Nanobody Design Against a Plant Glucosamine 6-Phosphate N-Acetyltransferase

Target sequence: MSKRKDTYKVVVIEDLDKGSIIATATLVVELKFIRGCSKCGHIEDVVVDSTYRGLRLGLRIIEALMKAAEEAGCYKVILDCSEENVPFYEKCGLIKKEVQCVRYL

Starting nanobody, numbered sequentially along the chain: QVQLQESGGGLVQAGGSLRLTCALSERTSSINLLGWFRQPPGKEREFVASLYWSSGEPHYTDSVKGRFTISRDNAENTLYLQMNSLKTEDTAVYYCAALVLSAESDGNFKLYWGQGTQVTVSS

Predicted complex (target, then binder):
Amino acid sequence: MSKRKDTYKVVVIEDLDKGSIIATATLVVELKFIRGCSKCGHIEDVVVDSTYRGLRLGLRIIEALMKAAEEAGCYKVILDCSEENVPFYEKCGLIKKEVQCVRYL
Amino acid sequence: QVQLQESGGGLVQAGGSLRLTCALSERTSSINLLGWFRQPPGKEREFVASLYWSSGEPHYTDSVKGRFTISRDNAENTLYLQMNSLKTEDTAVYYCAALVLSAESDGNFKLYWGQGTQVTVSS
């Protein structure tokens, strides 16, 4: 049985001059009971400070999460994003696949 | 842990050239990306150029493409910015920055900054 730290991984980027977090994202590892209890990674809560855009912090943080998902044994990694952000995630090696359906409560 | 020291700034006439150097105080295999930023008088610090450590792939802001070249010397742990065809709007304090992957267990990144070096381009 996995501990909670095996389920969630938060990656941050800290600007040491300002002492502030300038990017963050989370990997959530889901155990699937179908297909032999395989693992699926979910990227959530991606936030990047746009004033640093030349460093491509989004790309760096997604690459770190993809590596973490591989090390955790995930067979895929998925996320939801706006149409505007699809090209960015395609640069990270993801492909557009399905759409999100939501009901607000 | 990582300390960055810029040098090579100074006063230069428009159309001239200058080469900035950033020395890293320690060897580290954890560097993800190196870059140059600049802060013009009265303005916010802005991106100039970056270099992805593993591939050497450079990226430039549009206003310096074709004039500036970012490069590195792995043996000397040194980052360079060759600035040609300088313009008065290139006047700024130039900062070296390093994006470093922290301890293996956490996988977090830290962005380190140098102290800055003044570049003044006179007409």
């Amino acid at each position: 049985m996995s501990k909670r730290k095996d389920t969630y991984k938060v990656v941050v980027i800290e600007d040491l001059d300002k002492g502030s977090i300038i990017a963050t994202a989370t990997l959530v590892v889901e155990l699937k009971f179908i297909r032999g209890c395989s693992k699926c990674g979910h990227i959530e809560d991606v936030v990047v400070d746009s004033t640093y855009r030349g460093l491509r912090l989004g790309l760096r943080i997604i690459e770190a999460l993809m590596k973490a998902a591989e090390e955790a044994g995930c067979y895929k990694v998925i996320l939801d994003c706006s149409e505007e952000n699809v090209p960015f995630y395609e640069k990270c090696g993801l492909i557009k696949k399905e759409v999100q359906c939501v009901r607000y409560l | 842990q990582v300390q960055l020291q810029e040098s090579g700034g100074g006063l230069v006439q428009a159309g001239g050239s200058l080469r900035l150097t950033c020395a890293l105080s320690e060897r580290t295999s954890s560097i993800n990306l190196l870059g140059w930023f600049r802060q013009p008088p009265g303005k916010e610090r802005e991106f100039v150029a970056s270099l992805y450590w593993s591939s050497g792939e450079p990226h430039y802001t549009d206003s310096v493409k074709g004039r500036f070249t970012i490069s590195r010397d792995n043996a000397e742990n040194t980052l360079y910015l060759q600035m040609n065809s300088l313009k008065t709007e290139d006047t700024a304090v130039y900062y070296c920055a390093a994006l470093v992957l922290s301890a293996e267990s956490d996988g977090n990144f830290k962005l380190y900054w140098g102290q800055g070096t003044q570049v003044t381009v006179s007409s």

All structures and binding effects here are model predictions, and experiments might show otherwise.

1. The first candidate changes the starting binder by L to H at position 33, Y to R at 52, F to I at 109 and L to W at 111. Interaction with the target is predicted to be strongly disfavoured. The original residues cover much of the site: L33 touches target L55, Y52 hydrogen-bonds to target E63, F109 rests on target V11, I13 and A64, and L111 meets target D15, Y52 and L55. The variant has no reliable pose, so the responsible mutation cannot be identified.

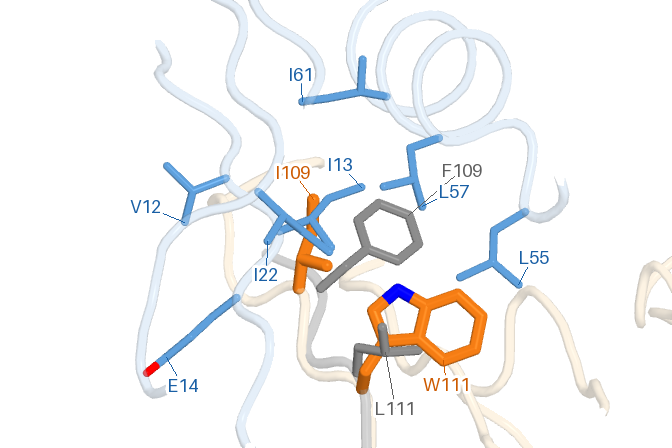
F109I and L111W, laid onto the earlier pose near target I13, I22 and L55, with old side chains gray, new ones orange and target residues blue. Each close-up shows one of several predicted models, with close polar atoms joined by dashes; the discussion ignores those that don't recur across predictions.

2. Binding is next examined for E to Q at position 57, N to L at 108, K to F at 110 and L to E at 111. The predicted result is a large loss, and the starting design stays. Again the pose is uncertain. In CDR3, L111 normally lies against target L55, and a carboxylate there could be poorly accommodated, especially beside target D15.

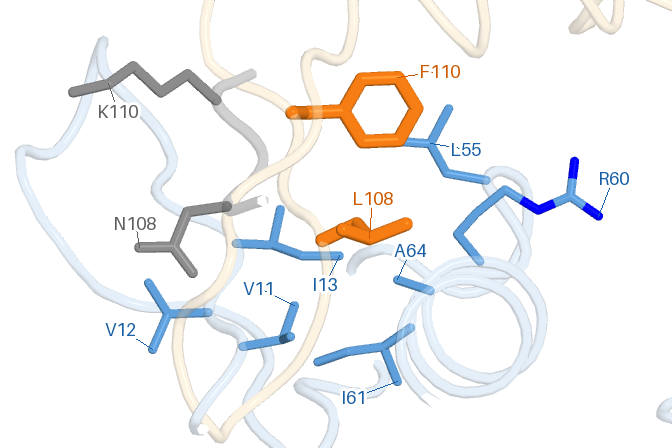
N108L and K110F, laid onto the earlier pose, with target V11, V12 and I13.

3. Y to W at position 52, D to Q at 106 and K to I at 110: a probable impairment of binding. In CDR2, tryptophan spreads over target L59, R60 and E63 but gives up the tyrosine's hydrogen bond to E63. The other two mutations preserve their contacts with target K9 and L16. The extra packing may not repay the missing polar interaction.

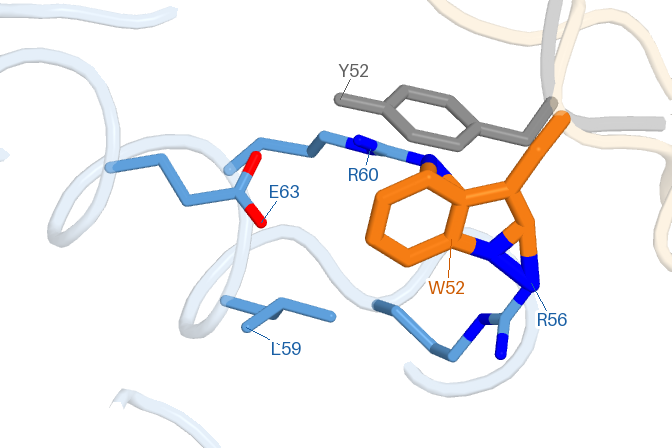
Y52W beside target L59, R60 and E63.

4. Against the running best, S to D at position 29, G to L at 107 and K to H at 110 likely win on binding. G107 only grazes the target, whereas leucine settles against target K9, V10, V11 and A64 and forms a backbone hydrogen bond with V12. Filling this largely nonpolar space plausibly outweighs the hydrogen bonds lost at binder positions 106 and 108, although no mutation is tested alone. D29 makes no lasting contact, and H110 keeps target L16. All three are carried forward.

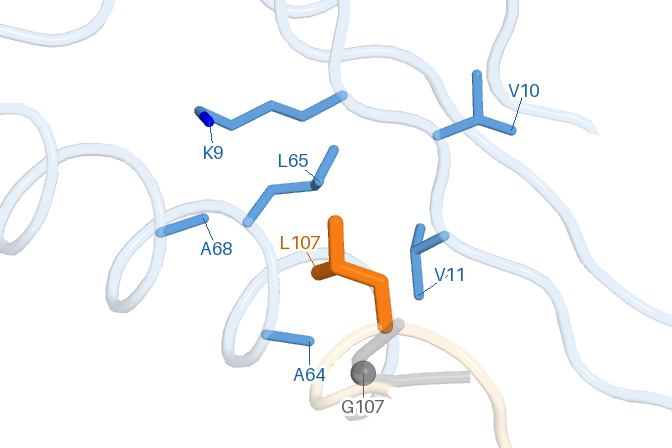
G107L among target K9, V10, V11 and A64.

5. Consider P to T at position 58, V to I at 100 and N to L at 108. Together they are predicted to help binding. Positions 58 and 100 have no persistent contact before or after. Leucine at 108 lies against target V12, which the asparagine now only brushes. The nonpolar pairing is reasonable, but its share of the gain is unknown. This candidate becomes the running best.

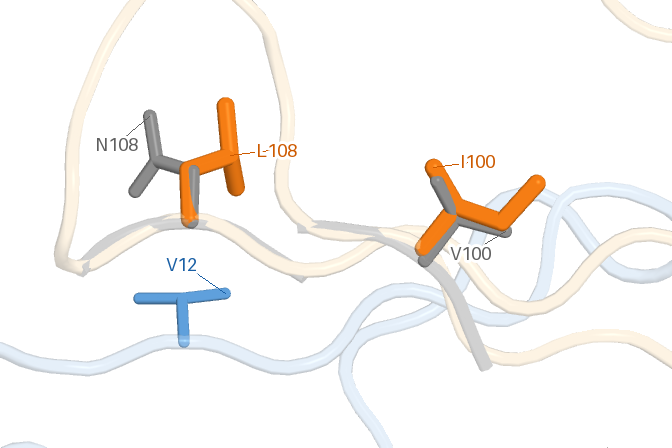
N108L and V100I, with target V12.

6. The variant with Y to I at position 52, H to Y at 59, L to F at 108 and F to V at 109 is a weaker predicted binder than the running best. Isoleucine cannot hydrogen-bond to target E63, and Y59 loses the histidine's bond to target R56. F108 still meets target V12. V109 keeps its backbone bonds to target V12 and E14 but no longer reaches V11 or A64. Lost polar bonds and reduced packing may both contribute.

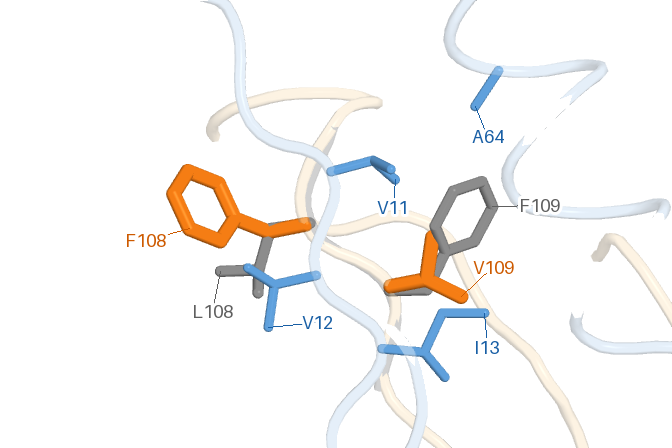
F109V and L108F beside target V11, V12, I13 and A64.

7. With L to V at position 33, Y to W at 52, L to N at 107 and L to V at 108, interaction is expected to be disfavoured. The valines retain target L55 and V12, while W52 again lacks the bond to target E63. N107 adds a hydrogen bond to the backbone of target V10 but loses A64. A polar amide may suit this nonpolar patch less well than leucine does.

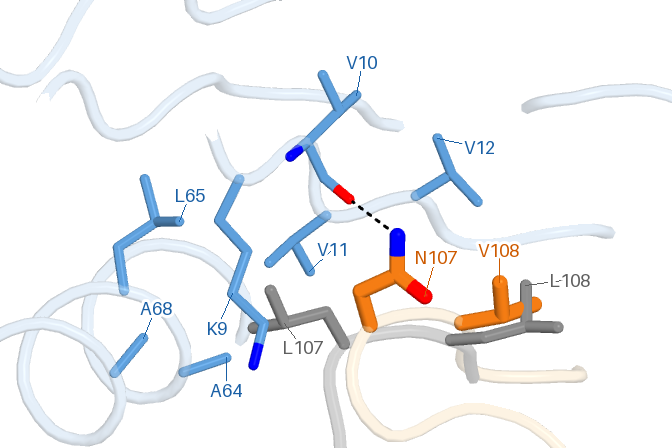
L107N and L108V near target V10, V11, V12 and A64.

8. For Y to D at position 52, H to F at 59 and L to P at 108, the computed result is a large loss of binding. D52 trades the bond to target E63 for a salt bridge with R60, and F59 loses hold of target R56. P108 still touches target V12, but the backbone bond between binder L107 and V12 disappears. Proline may distort the neighbouring backbone, and the new salt bridge evidently does not offset the combined losses.

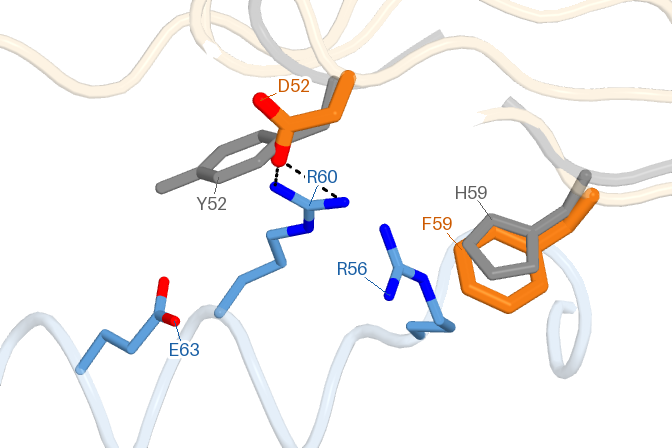
Y52D and H59F near target R56, R60 and E63.

9. S to M at position 50, Y to W at 52, L to I at 99 and L to F at 111: probable impairment relative to the running best. M50 contacts target L55 but sacrifices the serine's hydrogen bond to the backbone of G54. W52 loses target E63, and I99 withdraws from target I13 and R60. F111 reaches target I22, while framework W113 stops packing on target D15. The larger side chains may add contact at the expense of fit nearby.

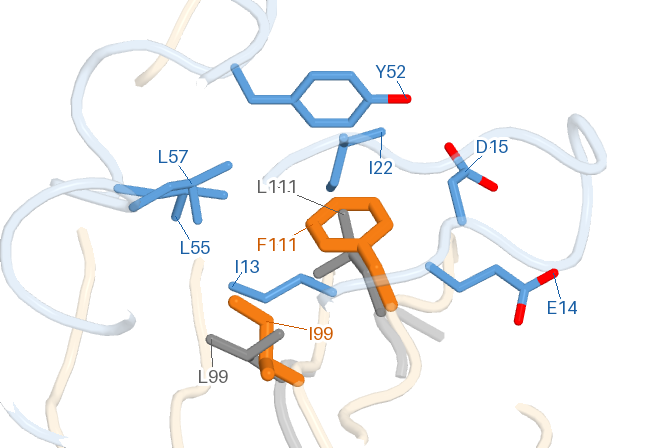
L111F and L99I near target I13, I22, L55 and L57.

10. Y to D at position 52, L to Y at 107, F to V at 109 and Y to I at 112 likely lose on binding by a wide margin. This time D52 sits near target E63, where like charges should repel. Y107 reaches target A68 but leaves V10 and A64, and V109 again surrenders V11 and A64. I112 retains target L16. Poorer filling between the target's strand and helix probably compounds the charge mismatch.

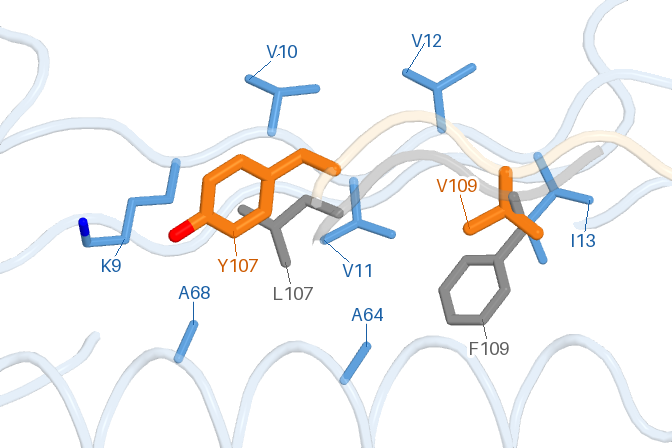
L107Y and F109V near target V10, V11, A64 and A68.

11. Now take Y to R at position 52, S to E at 102, F to Y at 109 and H to A at 110. The combination is predicted to hurt binding. R52 forms a salt bridge with target E63 but also lies close to positively charged R60. Y109 keeps the phenylalanine's contacts, A110 still touches target L16, and E102 stays clear of the target. A hydroxyl in the nonpolar surroundings of 109 could be costly, but the contacts do not settle the cause.

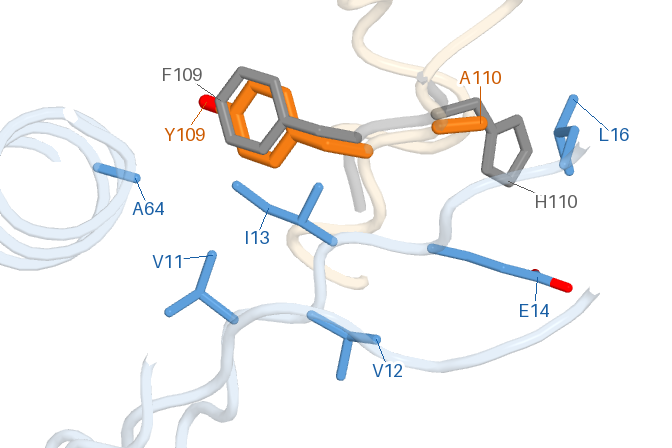
F109Y and H110A beside target V11, I13, L16 and A64.

12. The variant with L to R at position 33, L to W at 107 and Y to M at 112 is predicted to bind far more weakly than the running best. In CDR1, R33 hydrogen-bonds to the backbone of target L55 but brings its charge beside R60, and binder Y52 loses target R60 and E63. Like tyrosine before it, W107 exchanges target V10 and A64 for A68, suggesting that large rings fit poorly. M112 keeps target L16.

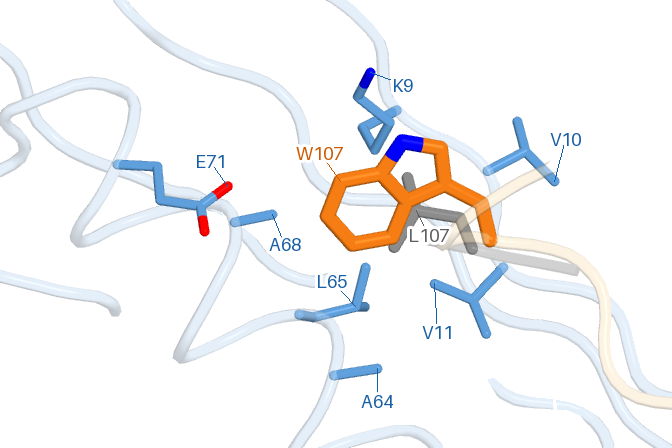
L107W near target V10, V11, A64 and A68.

13. Under Y to R at position 52, S to N at 55, F to Y at 109 and H to A at 110, modelled interaction is strongly disfavoured. The mutations shared with candidate 11 make the same contacts as there. In addition, binder L99 loses target I13 and binder L107 loses target A64. Neither S55 nor N55 holds a contact with the target, so the deeper loss has no direct explanation at that position.

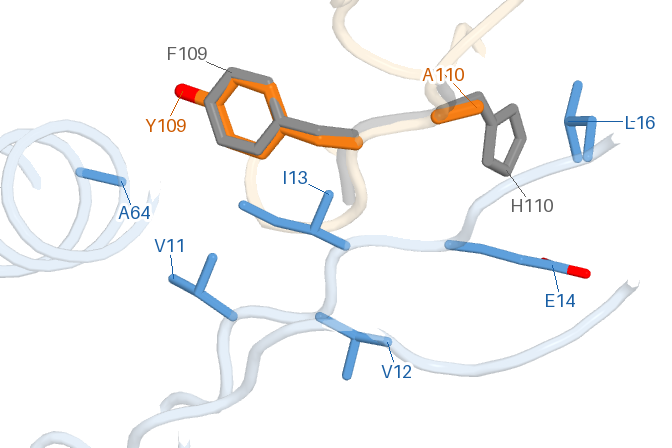
F109Y and H110A with target V11, V12, I13, E14, L16 and A64.

14. Binding is examined for L to F at position 107, F to W at 109, H to M at 110 and L to W at 111, and the prediction is a large loss. W109 extends to target R60 and I61, W111 reaches target I22, and M110 retains target L16. However, F107 leaves target V11 and A64, binder Y52 loses its bond to target E63, and framework R45 loses its salt bridge to target D17. So much added bulk may prevent the binder from seating properly.

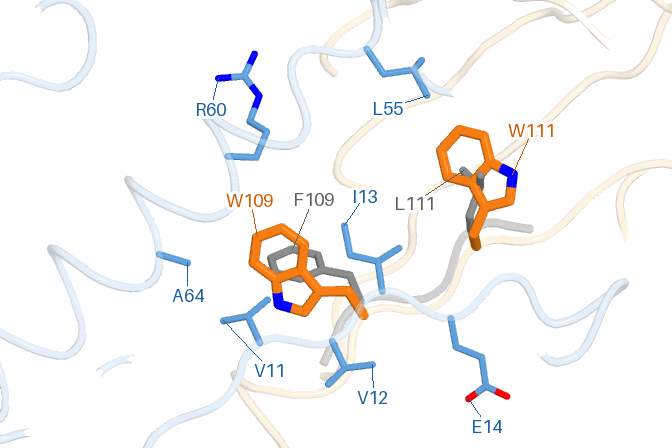
L111W and F109W near target V11, I13, L55 and R60.

15. T to D at position 28, N to Q at 32, L to I at 33 and Y to R at 52: a probable improvement in binding. The longer Q32 hydrogen-bonds to target R60, which N32 scarcely reaches. I33 keeps target L55, and D28 makes no lasting contact. R52 pairs with target E63, now without the close approach to R60 seen in candidates 11 and 13. Arginine's value therefore seems to depend on the accompanying residues. Despite losing the bridge from binder R45 to target D17, this candidate becomes the running best with all four mutations.

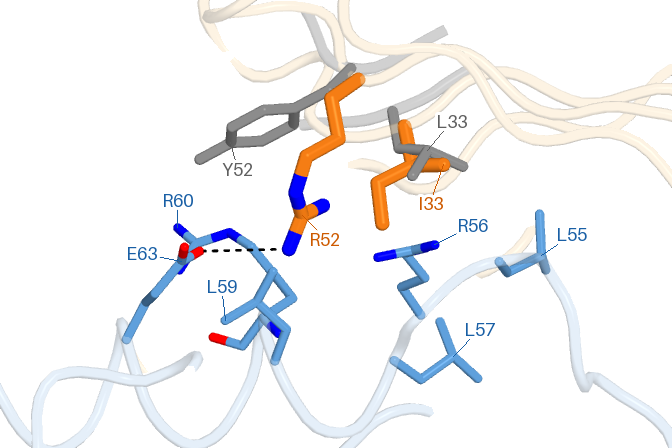
Y52R and L33I near target L55, R60 and E63.

16. Against the running best, E to V at position 104, L to N at 108 and H to S at 110 likely tie on binding. Position 104 remains out of contact, N108 only brushes target V12, and S110 still touches target L16. Binder R45 regains target D17. Either these positions are tolerant or small effects cancel, which cautions against crediting L108 alone for candidate 5. The mutations are not kept.

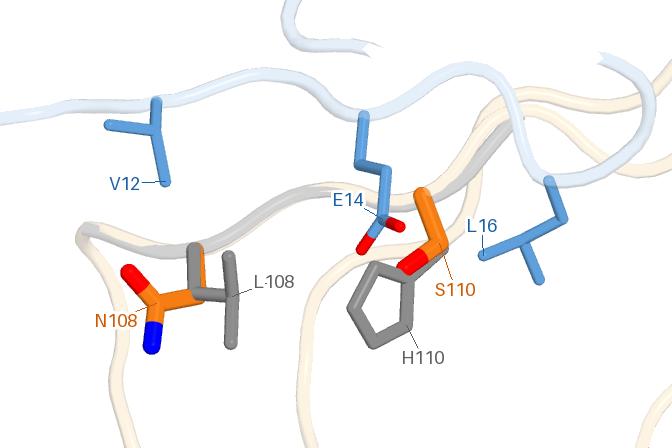
H110S and L108N beside target V12, E14 and L16.

17. Consider Q to L at position 32, H to R at 59, L to F at 99 and L to F at 107. They are predicted to hurt binding severely. No dependable pose emerges, so any explanation rests on the old contacts. Leucine cannot reproduce Q32's hydrogen bond to target R60, and R59 could repel target R56. The phenylalanines may crowd sites where L99 fits against target I13 and L57, and L107 against target V11 and A64.

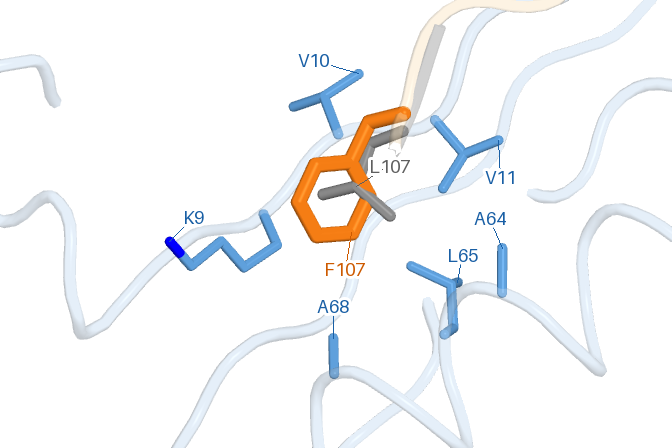
L107F near target K9, V10, V11 and A64.

The best design overall is candidate 15, which accumulates the mutations of candidates 4, 5 and 15. It has a confidently modelled interface and is predicted to bind far better than the starting nanobody.

Final sequence: QVQLQESGGGLVQAGGSLRLTCALSERDDSIQILGWFRQPPGKEREFVASLRWSSGETHYTDSVKGRFTISRDNAENTLYLQMNSLKTEDTAVYYCAALILSAESDLLFHLYWGQGTQVTVSS

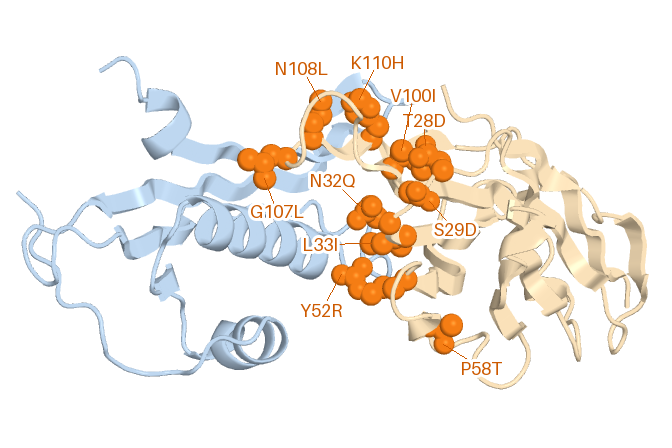
The final complex, with the target pale blue, the binder pale orange and side chains that differ from the start as orange spheres.

The predictions favour a CDR3 that runs along the target's strand, with binder positions 107, 109 and 111 making backbone hydrogen bonds to target V12, E14 and L16. The preferred side chains are nonpolar and closely sized: leucine at 107 against target V10, V11 and A64, phenylalanine at 109 against V11, I13 and A64, leucine at 111 against L55, and leucine at 99 against I13 and L57. Binder I33 and framework F37 also cover target L55, while W113 hydrogen-bonds to target D15. Positions 108 and 110 appear more forgiving.

Around this core, the predictions favour specific polar partners: binder Q32 for target R60, S50 for the backbone of target G54, H59 for target R56, and a residue at 52 that engages target E63, either tyrosine or, in the final context, arginine. They weigh against aromatic rings at 107 and 111, valine at 109, proline at 108, aspartate or tryptophan at 52, and positive charge crowded against target R60. Because every candidate combines several mutations, these preferences are inferences from the combinations tried.